# Designing a minibinder against an iron-sulfur cluster assembly protein from Cytophagia

Target sequence: MENPIQITDKAKLEIVTTLEANKIPDTYGLRVGLRGGGCSGTFLLGFDTASDADQVYKIDGIKVIIDKRHLMYVLGVLVDYEEGMNGSGYTVSSLEKK

Starting binder: PPRRRRVTLFFFIYDPERRRLRPLGSVTLEVDEETARRLRAMSYEPFEYGGYEAWFFYVDQDAAAQ

Folding the sequences together gives this model.
């Protein structure tokens, strides 16, 4: 069964740690979507509950929520987490060949 | 009447130079129902912060009490 996105082990750990440390309710999952309405085309992340407007997936034990309107744009992205001298943060990039 | 809800706001920015979505932190507030609705409506709506595009989202900490 192919998932619409991929999440690296580093990102999974950070997501789970954040959910646990902040006591985020189980009704919330990781929202992967698009930032802005204009020409930006950039991704956003957050935690949210799902509605009828969303598709919900379970990816490596993580509930992932994607607005149906965004689904075609987020298919095939990779969610990673980077740590380093320039600070920490998530990366979301298109993974064209997976 | 207990119309206060405990919500946590999480803030992100997009760092275009490094192409990272950077969490900025969170704050937990007790707010009335109308304020909670406004915060939910503003969630994921981008705004400008110090030259970065930013957004927040809220988590209703009381939603999972049941």
């Amino acid at each position: 069964m192919e998932n619409p996105i991929q999440i690296t082990d580093k990102a999974k750990l950070e997501i789970v740690t954040t959910l646990e440390a902040n006591k985020i309710p189980d009704t919330y999952g990781l929202r992967v979507g698009l930032r802005g309405g204009g020409c930006s085309g950039t991704f956003l992340l957050g935690f949210d509950t799902a509605s009828d407007a969303d598709q919900v997936y379970k990816i490596d034990g993580i509930k992932v929520i994607i607005d149906k309107r965004h689904l075609m744009y987020v298919l095939g992205v990779l969610v990673d987490y980077e740590e380093g001298m320039n600070g920490s943060g998530y990366t979301v990039s298109s993974l064209e060949k997976k | 009447p207990p119309r206060r809800r405990r919500v946590t706001l999480f803030f992100f920015i997009y760092d275009p130079e490094r192409r990272r979505l950077r969490p900025l932190g969170s704050v937990t507030l007790e707010v009335d129902e109308e304020t909670a609705r406004r915060l939910r409506a503003m969630s994921y709506e981008p705004f400008e912060y110090g030259g970065y595009e930013a957004w927040f989202f809220y988590v209703d900490q009381d939603a999972a009490a049941q």

All structures and binding effects described here are predicted by computation rather than measured.

## 1. W55→F and V59→T

In the binder's fourth strand, W55 packs against target R35 and L44 and hydrogen-bonds to the backbone of L45, while V59 rests on target I24 and Y28. The variant is predicted to bind more weakly than the starting binder, which remains the working design. No reliable pose emerges. Phenylalanine cannot donate the hydrogen bond, and threonine brings a hydroxyl to a hydrophobic patch, so either could be responsible.

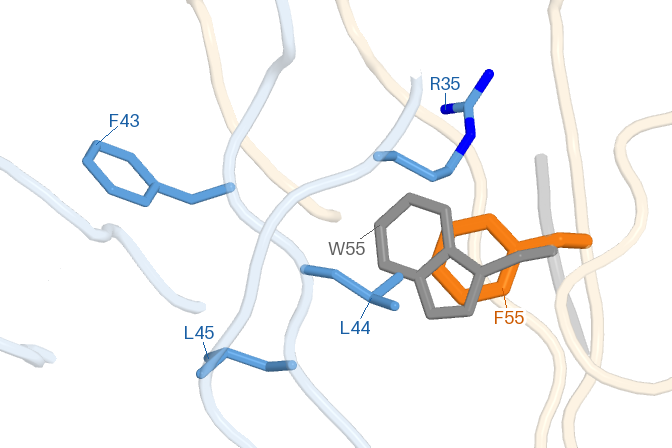
W55→F near target R35, F43, L44 and L45, with the old side chain gray, the new one orange and target residues blue. Only one of the repeated predictions is pictured each time, with dashes for its possible hydrogen bonds; the text follows the consensus of the predictions, so the two can differ.

## 2. W55→L and A64→E

Binder W55 is replaced again, along with loop residue A64, which lies against target P25. Predicted affinity falls sharply, and both mutations are dropped. The pose is again uncertain, but leucine offers neither a ring to cover target L44 nor a donor for L45.

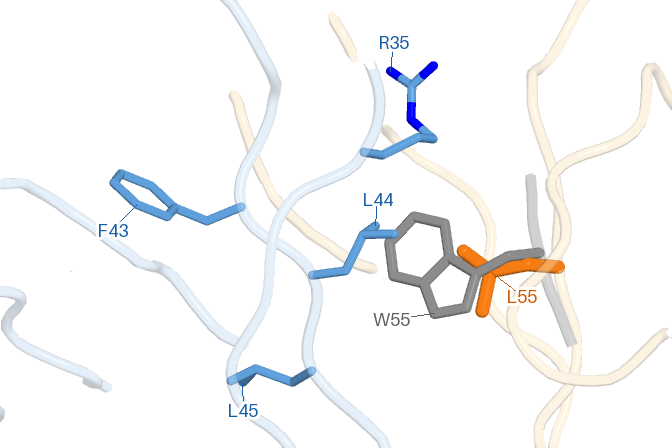
W55→L beside target R35, L44 and L45.

## 3. W55→F and Q61→L

The phenylalanine substitution is now paired with a mutation of binder Q61, a loop residue that hydrogen-bonds to the backbone of target N22. The interface is plausibly less stable, so the working design stands. F55 keeps only target L44, and L61 merely grazes N22, K23 and P25. Both backbone hydrogen bonds disappear, as does one from binder R40 to target T49, and any of these losses may contribute.

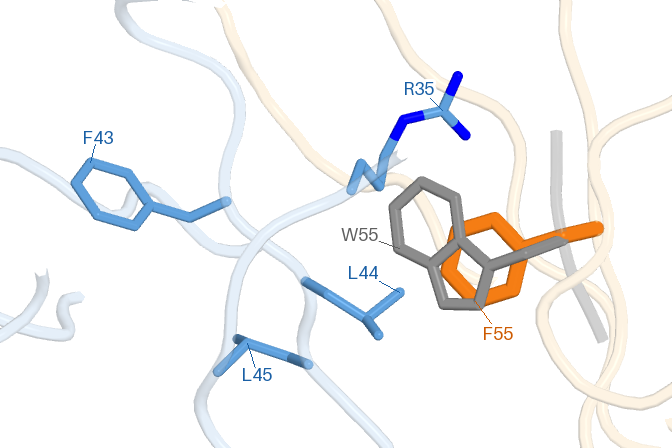
W55→F beside target R35, L44 and L45.

## 4. E53→W

Binder E53, in the fourth strand, packs against target R35 and forms a salt bridge with it. The computed verdict is that the mutation is inconsequential, and it is not kept. W53 still lies against R35, which gains binder P46 as a partner but loses Y14 and W55. An aromatic face against arginine may compensate for the missing charge pair.

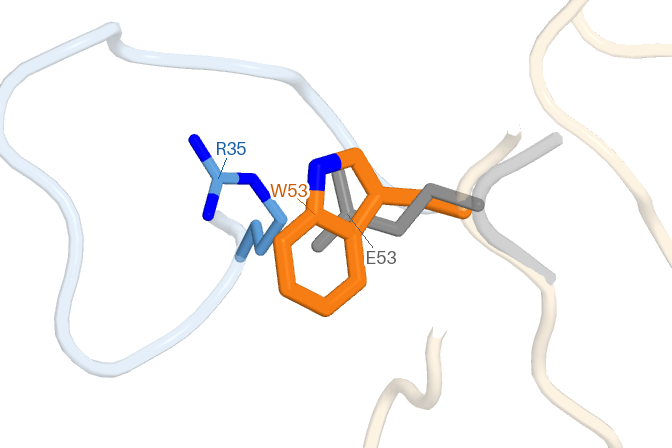
E53→W beside target R35.

## 5. R20→M and Y58→D

In the binder's second strand, R20 forms a salt bridge with target E82, hydrogen-bonds to the backbone of G87 and packs on G89. Y58, in the fourth strand, only brushes target Y28 and F47. The pair is likely an improvement, and this variant becomes the working design. M20 packs against target E82, S88 and G89, while D58 stays peripheral. Methionine may fit this surface without the cost of desolvating a charge, although the two mutations cannot be credited separately.

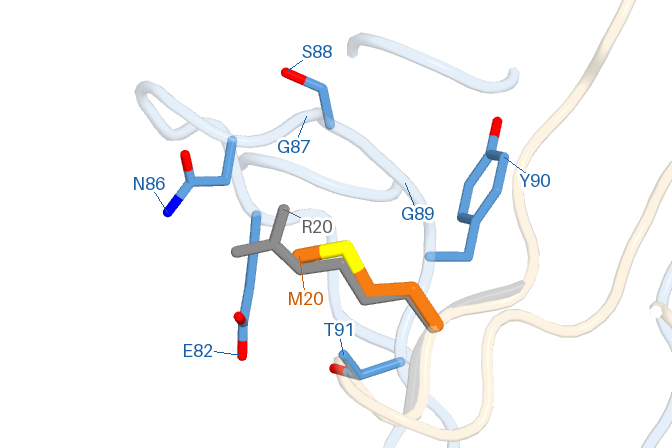
R20→M beside target E82, G87, S88 and G89.

## 6. R22→Q and F57→L

Binder R22, in the second strand, skims the target's N86–G89 loop, and F57, in the fourth, lies on target G46 and F47. The variant is expected to bind more weakly and is set aside. Both replacements keep the same neighbors, but binder F12, Y14 and L21 lose their packing on target Y90, R35 and L44, respectively. Glycine leaves the target backbone exposed, and a flat ring may cover it better than leucine does.

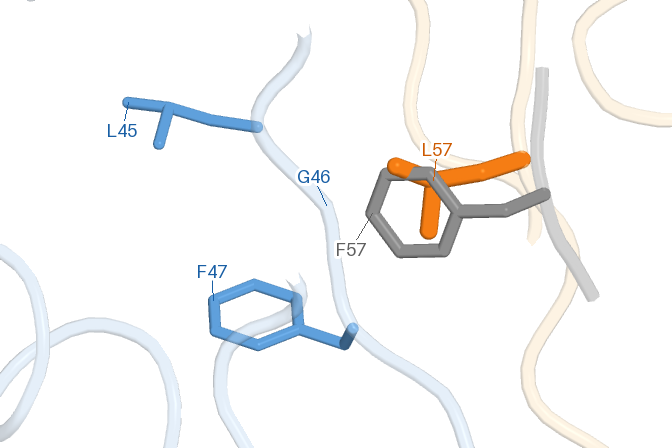
F57→L beside target G46 and F47.

## 7. A64→E

Binder A64, which touches target P25, is now mutated alone. Affinity is expected to stay put, and alanine is retained. E64 makes no lasting contact, so the P25 contact appears dispensable. This points to W55→L as the likelier cause of the loss in variant 2.

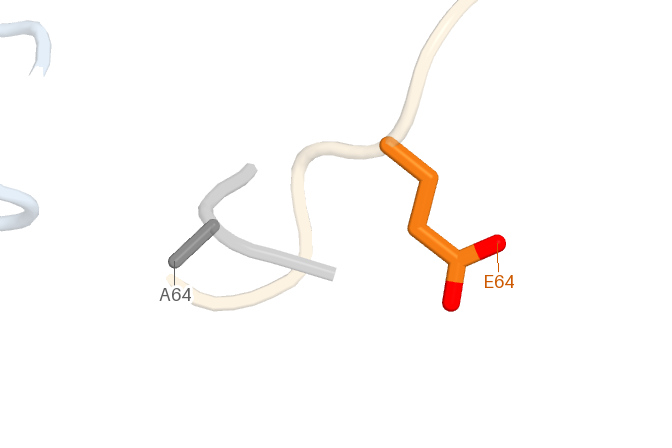
A64→E, with the old binder laid onto the new pose and no target residue close enough to draw.

## 8. W55→Y

Binder W55, which touches target R35, L44 and L45, is also mutated alone. The interface is plausibly more stable, and Y55 joins the working design. Tyrosine gives up R35 but keeps the packing on L44 and the hydrogen bond to the L45 backbone, while binder P23 gains contact with target Y90. Unlike phenylalanine or leucine, tyrosine supplies both a ring and a donor, perhaps with a better fit than tryptophan.

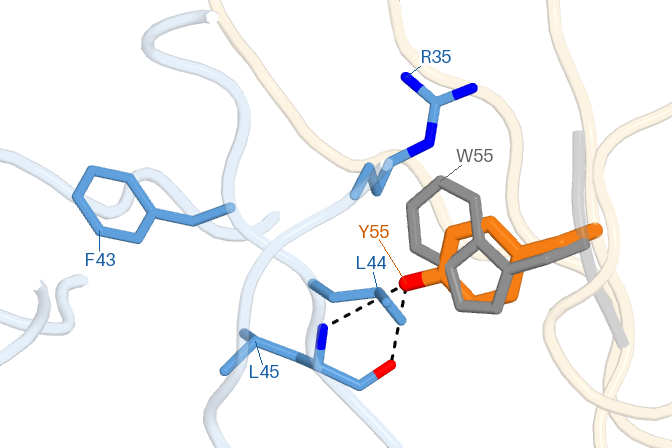
W55→Y beside target R35, L44 and L45.

## 9. R22→K and V59→A

In the current model, binder R22 hydrogen-bonds to the backbone of target N86, and V59 packs on I24 and Y28. The predicted effect is negligible, so neither mutation is adopted. Both replacements preserve these contacts, and binder F10 newly reaches target T18 and F47. Lysine remains a long, positive donor, and the added packing may offset alanine's smaller size.

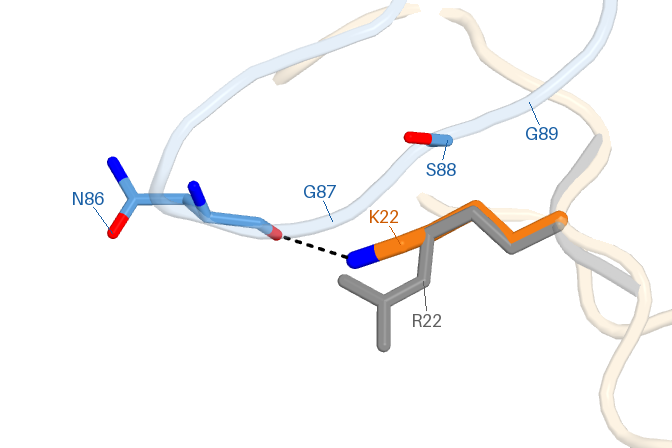
R22→K beside target N86, G87, S88 and G89.

## 10. F12→Y, L21→I, F57→L and A64→D

Binder F12, in the first strand, packs on target Y90. L21, in the second, pairs its backbone with Y90 and packs on L44 and L45. F57 covers target G46 and F47, and A64 grazes P25. The combination is likely a setback and is discarded. I21 and L57 keep their partners, D64 has none, and Y12 leaves Y90, only brushing F47. Lost aromatic packing at positions 12 and 57 is a plausible cause.

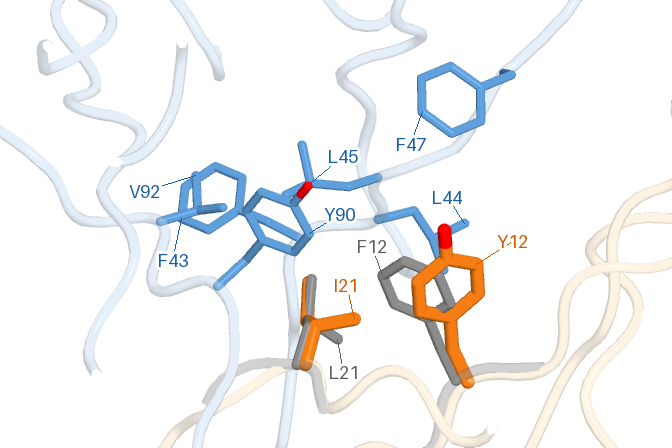
L21→I and F12→Y near target L44, L45, F47 and Y90.

## 11. M20→L, S26→N, D58→Y and Q61→R

Binder M20 packs on target E82, S88 and G89, and Q61 hydrogen-bonds to the N22 backbone. S26, in the second strand, and D58 make only glancing contacts. The variant is predicted to bind more weakly, leaving the working design unchanged. L20 loses target S88, while the other contacts persist. Methionine's longer, unbranched chain may fit better, though restoring Y58 could also matter.

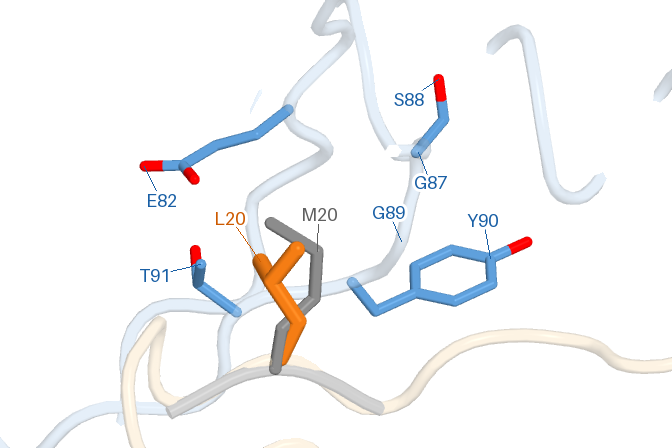
M20→L beside target E82, S88 and G89.

## 12. R19→I and Y55→H

Binder R19, in the second strand, lightly touches target Y90 and T91, while Y55 engages L44 and L45. Affinity is expected to decrease, and the pair is not kept. I19 stays marginal, and H55 retains both the packing and the hydrogen bond, so the contacts do not explain the result. Histidine's smaller, more polar ring may cover L44 less well.

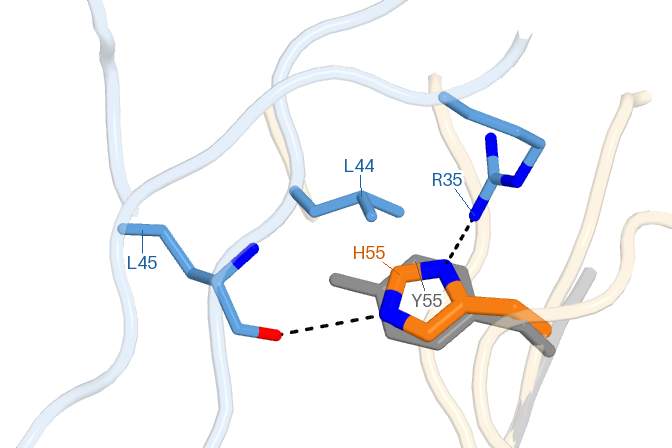
Y55→H beside target R35, L44 and L45.

## 13. G50→E

Binder G50 sits in a loop with no persistent target contact. The interface is plausibly as stable as before, and glycine stays. E50 finds no partner either, which suggests that its charge faces solvent.

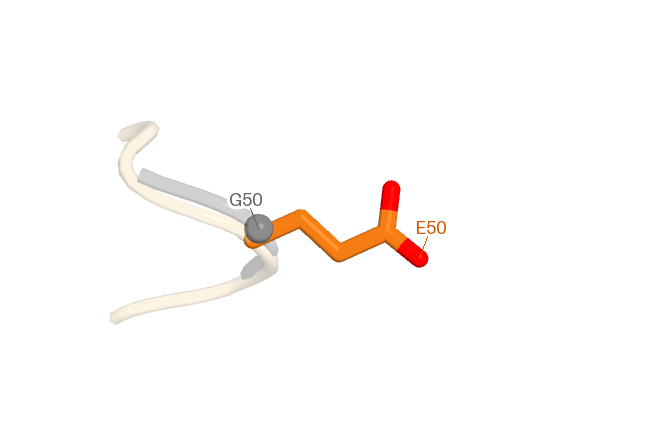
G50→E, with no target residue close enough to draw.

## 14. F12→W, L24→I, E33→D and Q61→L

Binder F12 packs on target Y90, and Q61 hydrogen-bonds to the N22 backbone. L24, in the second strand, and E33, in the helix, lie off the interface. The computed verdict is beneficial, and all four mutations enter the working design. W12 spans target L45 and Y90, and binder Y14 regains target R35. I24 and D33 remain out of contact, and L61 gives up the hydrogen bond. The larger ring at position 12 is the most visible explanation, but it is not tested alone.

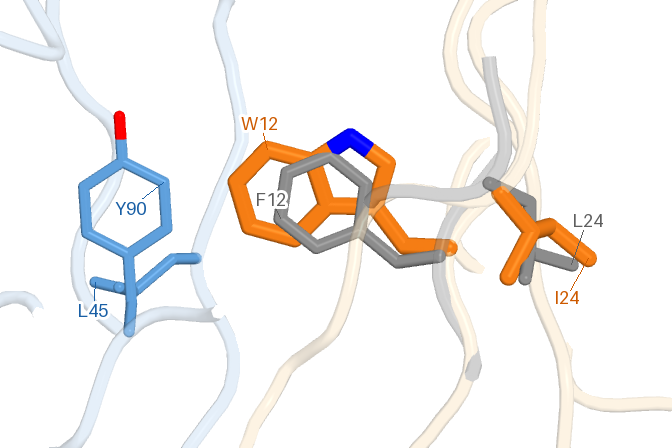
F12→W and L24→I, shown with target L45 and Y90.

## 15. L21→M, R22→Q, F57→M and V59→M

Binder L21 contacts target L44, L45 and Y90, and R22 now packs on G87 and S88. F57 and V59 cover target G46, F47, I24 and Y28. The variant is likely a major setback and is abandoned. With no dependable pose, the cause is unclear, but three flexible methionines may fail to reproduce the shaped hydrophobic surface they replace.

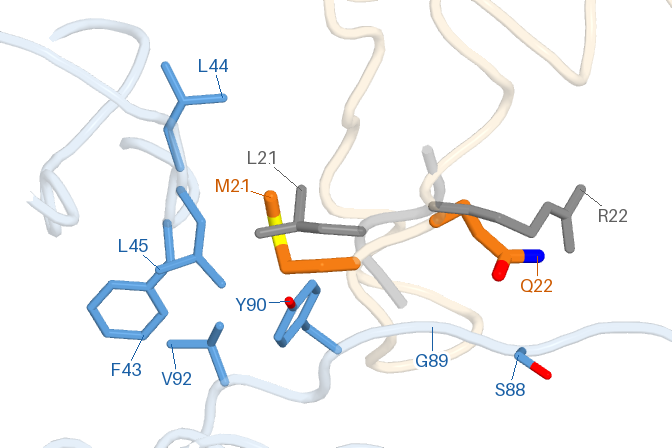
L21→M and R22→Q near target L44, L45, S88 and Y90.

## 16. F10→Y, Y55→F, D60→T and L61→M

Binder F10, in the first strand, packs on target N22 and I24, and Y55 engages L44 and L45. D60 makes a backbone hydrogen bond to target Y28, and L61 is peripheral. The variant is expected to bind more weakly and is not adopted. Y10 gains a hydrogen bond to N22 but loses I24, while T60 and M61 change little. F55 loses the bond to L45, as in variant 3, again suggesting that this position needs a donor.

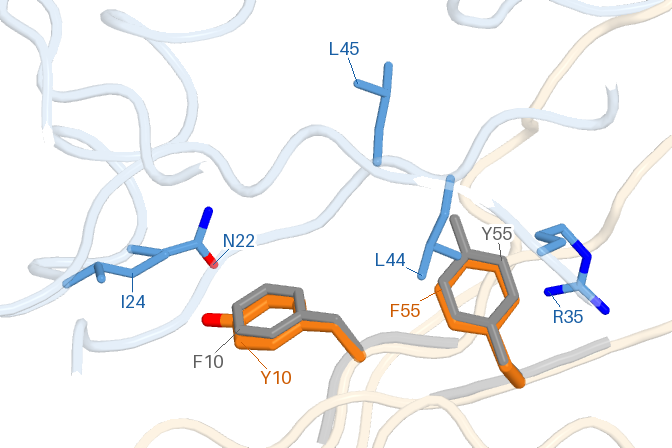
F10→Y and Y55→F near target N22, I24, L44 and L45.

## 17. Y14→S and L61→A

Binder Y14, in the first strand, packs on target R35, and L61 skims N22, K23 and P25. Predicted affinity drops steeply, so both residues are retained. No trustworthy pose is obtained. Variant 8 improves despite losing the Y14 contact with R35, so the cause may lie elsewhere, perhaps in the ring's support of the binder's own sheet.

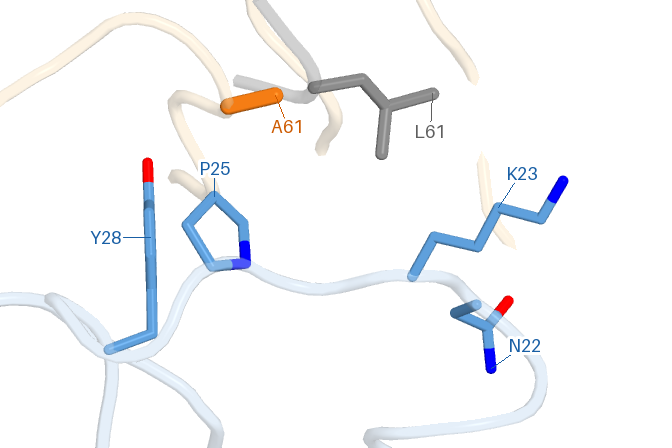
L61→A near target N22, K23, P25 and Y28.

## 18. F57→I

Binder F57, lying over target G46 and F47, is mutated alone. The interface is plausibly far less stable, and phenylalanine stays. I57 touches the same residues, so the contacts say little about the size of the loss. A branched aliphatic chain probably cannot lie flat against the target strand, consistent with the poorer predictions for every variant carrying leucine or methionine here.

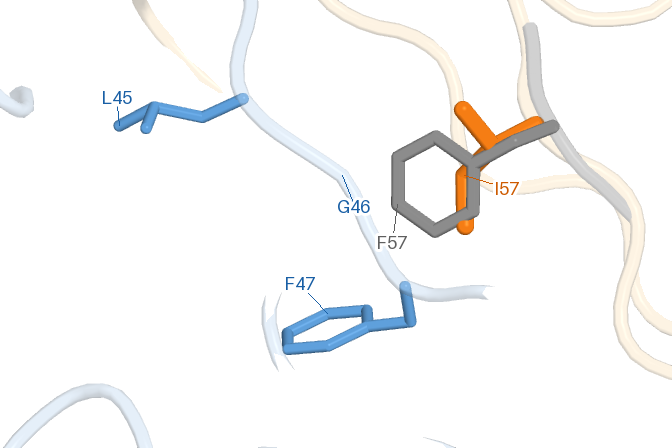
F57→I beside target L45, G46 and F47.

## What the predictions favor

The best design is variant 14, which carries F12→W, R20→M, L24→I, E33→D, W55→Y, Y58→D and Q61→L. It has a confidently modelled interface and is predicted to bind far better than the starting binder.

Final sequence: PPRRRRVTLFFWIYDPERRMLRPIGSVTLEVDDETARRLRAMSYEPFEYGGYEAYFFDVDLDAAAQ

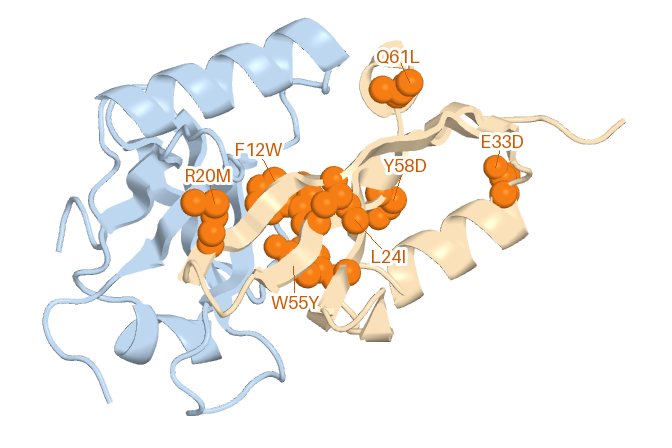
The final complex, with the target pale blue, the binder pale orange and side chains that differ from the start as orange spheres.

The predictions favor aromatic cover of the target's L44–F47 strand. The clearest evidence is for phenylalanine at binder position 57, over target G46 and F47, and tyrosine at 55, which packs on L44 and hydrogen-bonds to the L45 backbone. Around target Y90, the best design retains L21 with its backbone pairing, adds a large ring at 12 and lays methionine at 20 along E82, S88 and G89, although these choices are tested only in combination.

Binder F10 and V59 cover target I24, with alanine apparently tolerated at 59. Positions 50, 53 and 64 accept the changes tried without predicted gain, and neither salt bridge tested appears essential. The mutations to avoid are aliphatic replacements at 57, loss of the ring or donor at 55 and, less certainly, histidine at 55 or shrinking Y14 and L61 together.